Biochemist: The target is a GIY-YIG domain-containing protein from Myxococcia, possibly just one domain of it.

Target sequence: MYKVYRGINHTKKEVYFGVAKDVKARRDGSHCRGGTKALKHWNCEKDRIVWKEISNHYKQERASQTAHALEKNYKHPQRFKNIQTSGI

Starting minibinder sequence: MSESLKKFAKKVKKLEKEANKAFAAGSEVLAQKINNKFAKLVIYKANLEDLDDLPPSKKTDKKMEKLFAKADKIIAKIEKLLEKIKAQ

This is the structural model for those sequences.
């Protein structure tokens, strides 16, 4: 199962969408330890960050398509910025 | 979480399971159509969750009502496509 998940950083007013099989491991092992280039300025100890799983997919391609659609089209009601992971 | 959002989330989870089974069955044309609509549904769900996290207000309630109505239309389209896969 490939999980699409969302991190909302209320301190920095940013939203991140990702795909992983184990969201907790990805969050704690990469996002919070500087292993995700787009999130190097996030501080999991000081920032108020809320993580949530959004959907589950058998196929990675479907999860990636969903995460990309969220990154492109999701609009937080308080106008938080969507973190861009592709650079395109 | 509001009672309406809880019921909606349960329905989205059910559709997610049915869509994943359909993707495993190998109908790529219908699978792509379902995944495109499911991505839209997931975006509406994320926005509903954002609004549910805000203090209750008449403005917020109206926005949620409109989003539920849009989401119900997408759900109906997904259900129709899922029935086509079951008929194959």
């Amino acid at each position: 199962m490939y999980k699409v998940y969302r991190g909302i950083n209320h301190t920095k007013k940013e939203v991140y969408f990702g795909v992983a099989k184990d969201v907790k491991a990805r969050r704690d092992g990469s996002h919070c330890r500087g292993g995700t280039k787009a999130l190097k300025h996030w501080n999991c100890e000081k920032d108020r960050i809320v993580w949530k799983e959004i959907s589950n997919h058998y196929k990675q391609e479907r999860a990636s398509q969903t995460a990309h659609a969220l990154e492109k089209n999701y609009k937080h009601p308080q106008r938080f910025k969507n973190i861009q992971t592709s650079g395109i | 979480m509001s009672e309406s959002l809880k019921k909606f989330a349960k329905k989205v989870k059910k559709l997610e399971k049915e869509a994943n089974k359909a993707f495993a069955a190998g109908s790529e044309v219908l699978a792509q159509k379902i995944n495109n609509k499911f991505a839209k549904l997931v975006i509406y769900k994320a926005n509903l969750e954002d609004l549910d996290d805000l203090p209750p207000s008449k403005k917020t309630d109206k926005k949620m009502e409109k989003l539920f109505a849009k989401a119900d239309k997408i759900i109906a389209k997904i259900e129709k496509l899922l029935e086509k896969i079951k008929a194959q």

Structural biologist: All the structures and binding outcomes we discuss come from computational prediction rather than measurement.

Biochemist: What does N20K+N35L do to the starting binder, our first template?

Structural biologist: It is predicted to be strongly deleterious. In helix 1, N20 hydrogen bonds to the backbone of target N56 and Y58. In helix 2, N35 lies against target R62 and hydrogen bonds to Q65. The variant has no reliable pose, so I can't say what replaces those contacts or which mutation matters more.

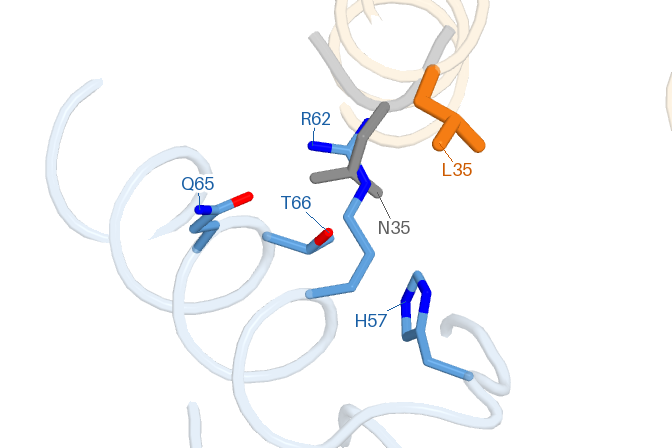
N35L near target H57, R62, Q65 and T66, with the old side chain gray, the new one orange and target residues blue. The close-ups each come from a single predicted structure, whose polar contacts are dashed; the discussion ignores those that don't recur across predictions.

Biochemist: How about E49P, late in helix 2?

Structural biologist: The variant is predicted to bind far worse. E49 forms salt bridges with target R6 and K52, whereas the proline variant cannot be placed with confidence. Proline removes the negative charge and tends to disrupt helices, and either could be responsible.

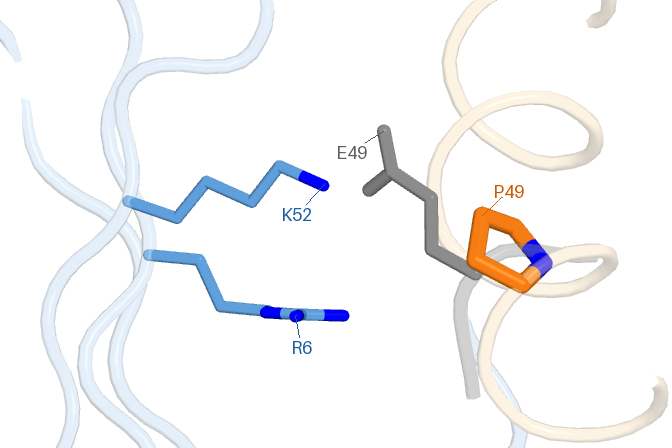
E49P with target R6 and K52.

Biochemist: And N20K+Q32L?

Structural biologist: That pair is also predicted to be highly deleterious. It gives up N20 and the Q32 side chain that hydrogen bonds to target R62, and no trustworthy pose emerges. N20K appears in both pairs so far, which makes it a suspect, but it is never tested alone.

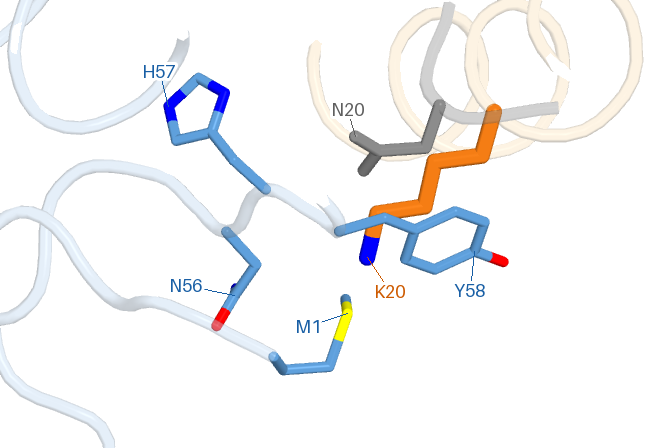
N20K, laid onto the template's pose, beside target M1, N56, H57 and Y58.

Biochemist: What happens with A39I+A46M, both in helix 2?

Structural biologist: This is predicted to be beneficial and becomes the template. A39 only grazes target T66 and A69, while isoleucine packs against both. A46 touches just target Y74, but methionine reaches R6, F17, I54 and L70 as well. Larger nonpolar side chains seem to fill space that alanine leaves empty. That apparently outweighs binder V42 losing target I54 and binder K45 approaching the like charge of target K52.

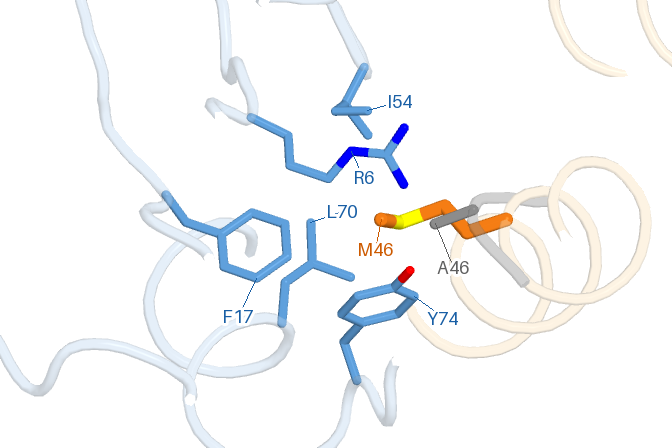
A46M among target R6, F17, I54, L70 and Y74.

Biochemist: On that template, what does E16L+F38I give?

Structural biologist: It is predicted to bind worse. E16, in helix 1, rests on target S55 and N56 and hydrogen bonds to the side chain and backbone of N56. Leucine cannot make those bonds and only brushes S55. In helix 2, F38 lies on target S55 and H57, while the smaller isoleucine holds no lasting contact. Either loss could account for the decline.

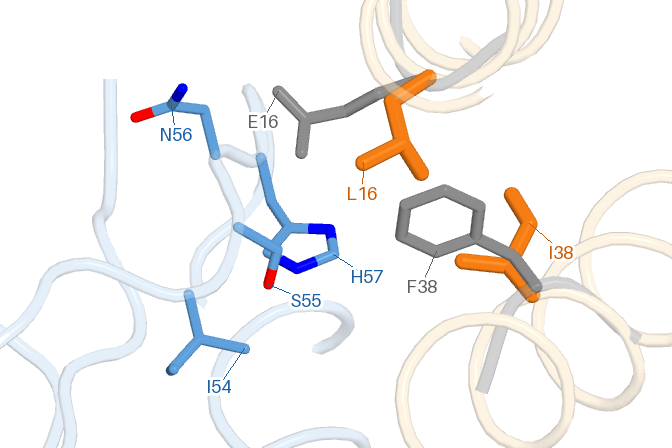
E16L and F38I with target I54, S55, N56 and H57.

Biochemist: The next trial is I39H+M46V.

Structural biologist: The prediction is deleterious. H39 still meets target T66 and A69, though with a more polar side chain. V46 retains target I54 and Y74 but falls short of R6, F17 and L70. I suspect methionine's length matters, although the pair doesn't separate that from histidine's effect.

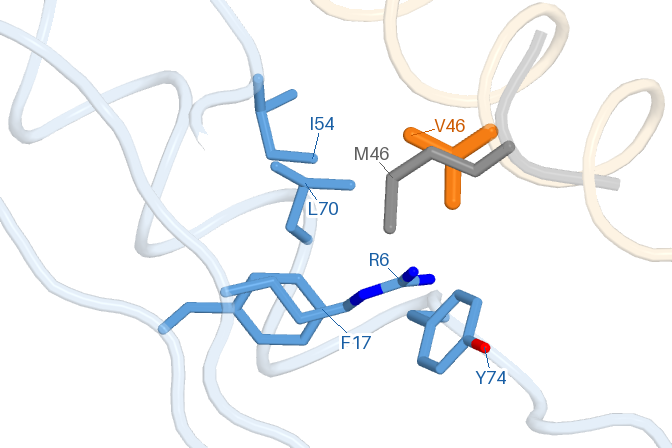
M46V with target R6, F17, I54, L70 and Y74.

Biochemist: What about E16I+N20E, both in helix 1?

Structural biologist: Binding is predicted to be much worse. I16 scarcely reaches target S55 and N56. E20 hydrogen bonds to target H57 and the Y58 backbone, but the bond to the N56 backbone is gone. Neither position now bonds to N56, which may be the main cost. Binder Q32 also lets go of target R62, and some new packing elsewhere doesn't compensate.

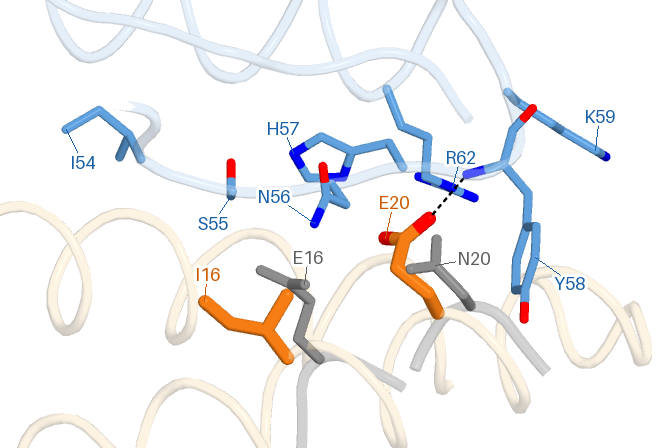
N20E and E16I beside target I54 through K59, and R62.

Biochemist: How does N35G+V42L fare in helix 2?

Structural biologist: It is predicted to bind better, so both mutations join the template. Glycine gives up N35's contacts with target R62 and Q65, which shows they are dispensable here. V42 touches target L70, whereas the longer leucine reaches I54 and S55. Binder I43 also gains target N73, and binder L51 gains P77. The helix may be seating more snugly, but neither mutation can take sole credit.

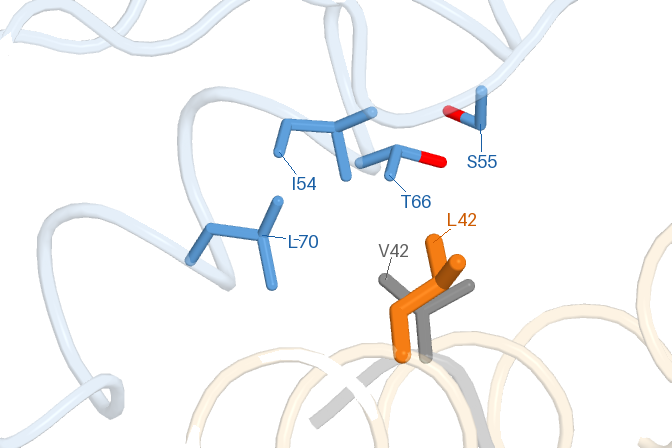
V42L with target I54, S55, T66 and L70.

Biochemist: And L51Q, at the end of that helix?

Structural biologist: That single mutation is predicted to be severely deleterious. Leucine sits against target P77, and glutamine hardly touches it. The pose shifts, bringing binder E79 to target H57 while the distant binder E16 loses its hydrogen bonds to target N56. I infer that a nonpolar contact with the proline ring helps hold the whole binder in position.

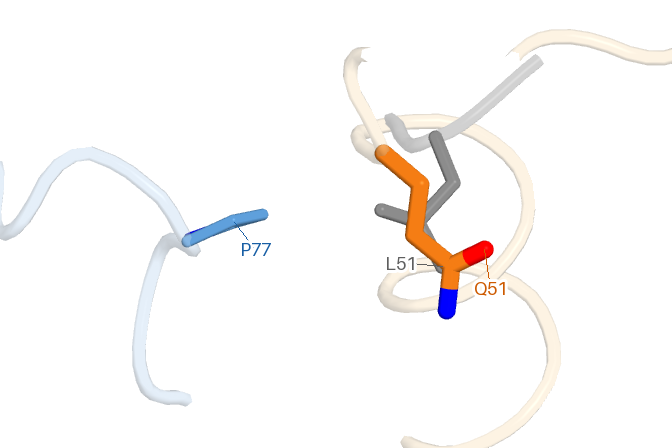
L51Q beside target P77.

Biochemist: What does K21R do in helix 1?

Structural biologist: It is predicted to be neutral, so the template keeps lysine. Both side chains only skim target Y58. Exchanging one long, positive residue for another at the rim seems to change little.

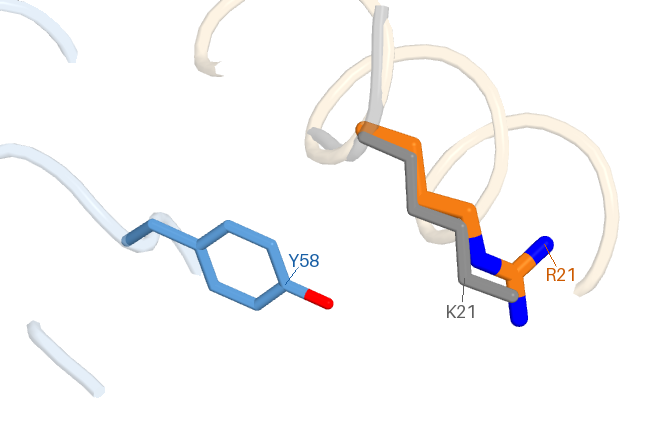
K21R beside target Y58.

Biochemist: Then A31L, early in helix 2?

Structural biologist: The variant is predicted to bind much worse. A31 is in faint contact with target R62, and leucine makes no stable contact. Binder Q32 loses its bond to R62, and binder L51 loses target P77. The extra bulk may disturb how the helix sits, though the contacts don't fully explain so large a drop.

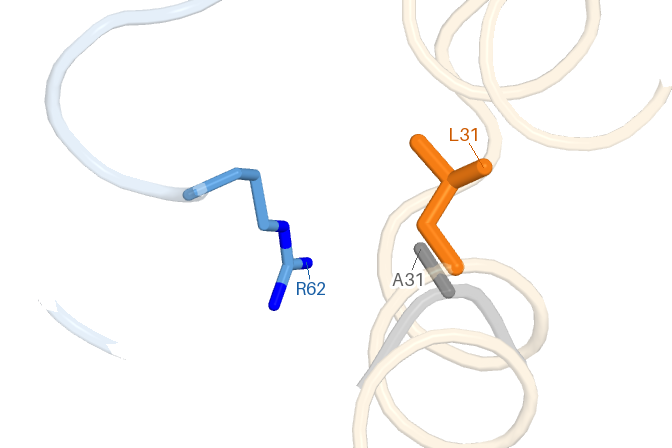
A31L near target R62.

Biochemist: What comes of N36F+D50R, in the same helix?

Structural biologist: A large deleterious effect is predicted. N36 only grazes target Q65, and phenylalanine finds no steady partner. D50 forms a salt bridge with target R6, hydrogen bonds to Y74 and touches P77. Arginine keeps only the P77 contact, and binder L51 loses its own. Reversing the charge near R6 is the likelier cause, though it isn't isolated.

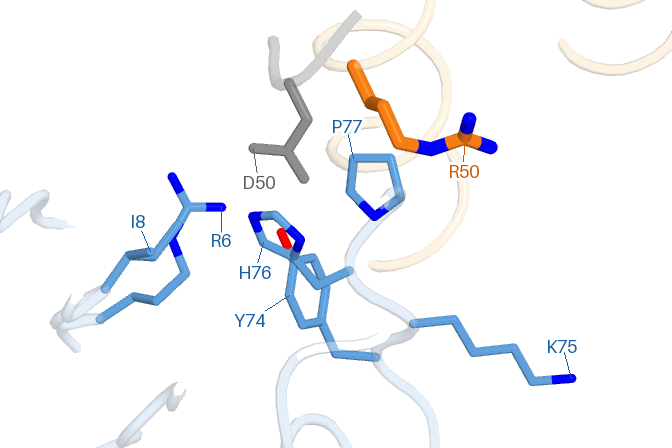
D50R with target R6, I8, Y74, K75, H76 and P77.

Biochemist: And the trial with E16K+E49R?

Structural biologist: It is predicted to bind far worse too. K16 loses all of glutamate's contacts with target S55 and N56, and binder N20 loses its bonds to the target backbone. E49's salt bridge with target K52 gives way to two positive charges close together. Both ends of the interface suffer, so either reversal could contribute.

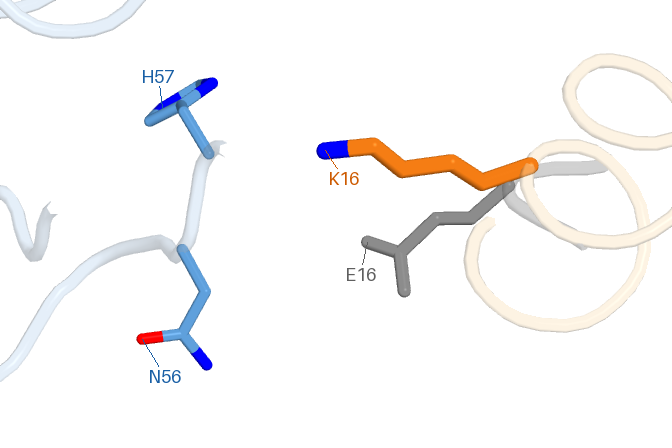
E16K near target N56 and H57, with the old binder laid onto the new pose.

Biochemist: What about Q32R+N47D, both in helix 2?

Structural biologist: This pair is predicted to be neutral and isn't kept. R32 drops the hydrogen bond to target R62, and D47, much like asparagine, only brushes target Y74 and K75. Binder L51 also loses target P77. So neither that contact nor the R62 bond is always required, unless something less visible offsets their loss.

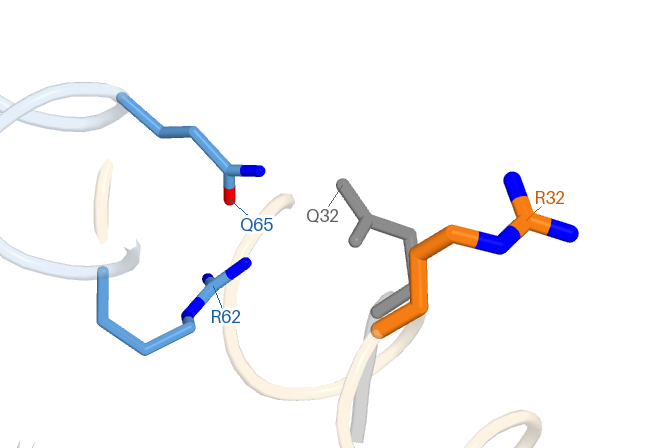
Q32R with target R62 and Q65.

Biochemist: How does I39P+L42F compare with the template?

Structural biologist: Predicted binding is about the same, and the template stands. P39 keeps target A69 but loses T66, which F42 picks up while retaining I54 and S55. Binder E16 and N20 each lose a hydrogen bond to the target. The larger ring may make up for the proline, though the contacts don't show why a proline in mid-helix is tolerated.

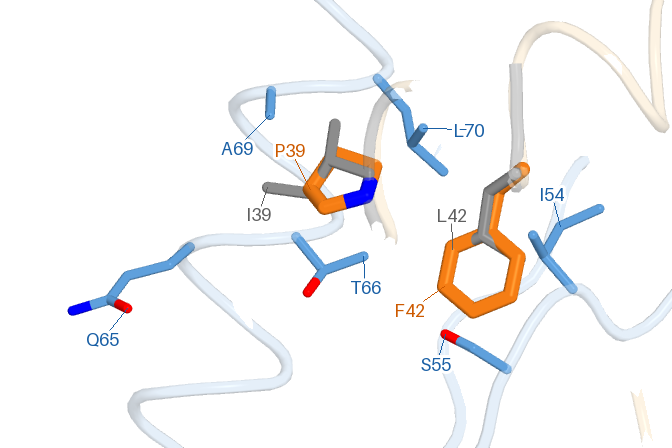
L42F and I39P with target I54, S55, Q65, T66, A69 and L70.

Biochemist: And N36H alone?

Structural biologist: That is predicted to be neutral, so asparagine stays. Its slight contact with target Q65 disappears, and histidine adds none. Position 36 seems to contribute little, which fits suspecting D50R in the earlier pair.

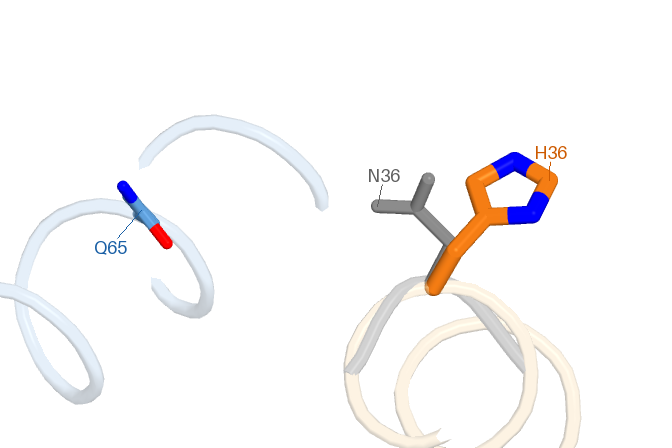
N36H near target Q65.

Biochemist: What does N47T do by itself?

Structural biologist: It is predicted to be beneficial and enters the template. Threonine only grazes target Y74 and P77, much as asparagine does, but its neighbors rearrange. The backbone of binder M46 gains a hydrogen bond to target Y74, binder D50 packs against target H76, and binder E49 switches its salt bridge from target K52 to R6. The benefit is probably indirect, through the fit of this end of the helix.

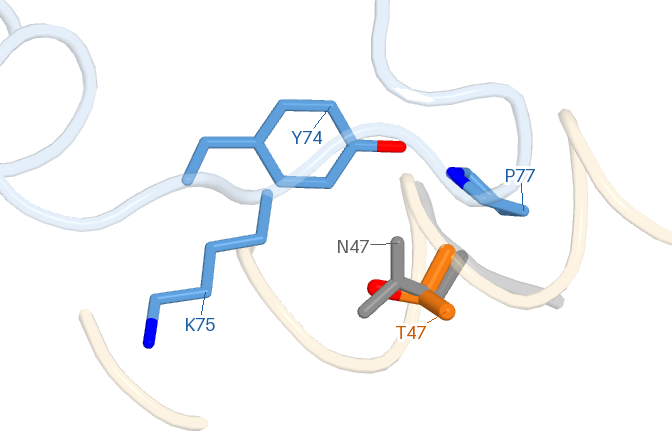
N47T with target Y74, K75 and P77.

Biochemist: And K21L+T47N?

Structural biologist: The variant is predicted to bind worse, so it is set aside. L21 packs against target Y58, which lysine only skims. With asparagine back at 47, however, binder M46 loses its backbone bond to target Y74 and its contact with R6, and binder E49 returns to target K52. This largely mirrors the previous trial, suggesting that the new leucine contact cannot make up for losing threonine.

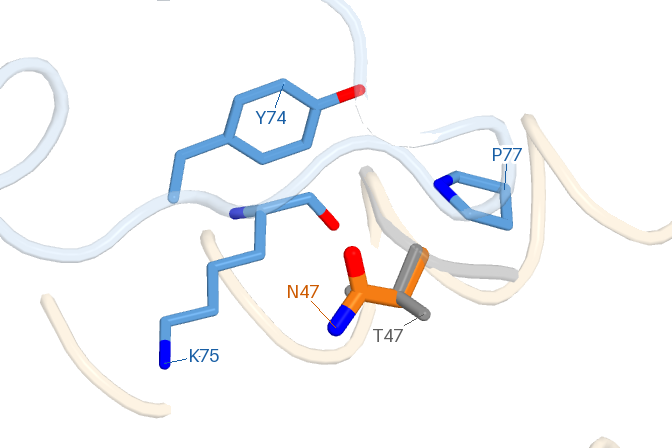
T47N with target Y74, K75 and P77.

Biochemist: Which design is best overall?

Structural biologist: The template carrying N35G+A39I+V42L+A46M+N47T. It is predicted to bind far better than the starting binder, and its interface is modelled with confidence.

Final sequence: MSESLKKFAKKVKKLEKEANKAFAAGSEVLAQKIGNKFIKLLIYKMTLEDLDDLPPSKKTDKKMEKLFAKADKIIAKIEKLLEKIKAQ

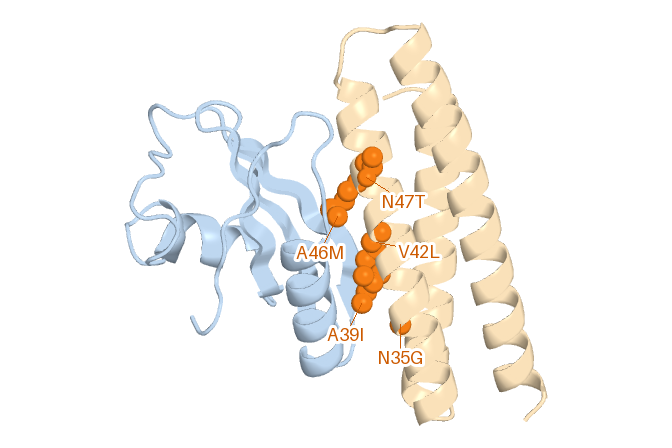
The final complex, with the target pale blue, the binder pale orange and side chains that differ from the start as orange spheres.

Biochemist: So what does this target want from a binder?

Structural biologist: The predictions favor a nonpolar center with polar anchors on either side. In the center, binder I39 covers target T66 and A69, binder L42 covers I54 and S55, and binder I43 covers L70 and N73. A long, flexible methionine at 46 reaches target R6, F17, I54, L70 and Y74.

On one side, they favor keeping binder E16 and N20 to hydrogen bond with target N56. On the other, they favor acids at 49 and 50 facing target R6, threonine at 47, and leucine at 51 against target P77. Binder positions 21, 32 and 36 look more forgiving, and 35 can be as small as glycine.

They disfavor proline at 49, leucine at 31 and glutamine at 51. Positive charges at 16, 20, 49 or 50, nonpolar residues at 16 and a shorter side chain at 46 also look worth avoiding, though that evidence comes only from paired mutations.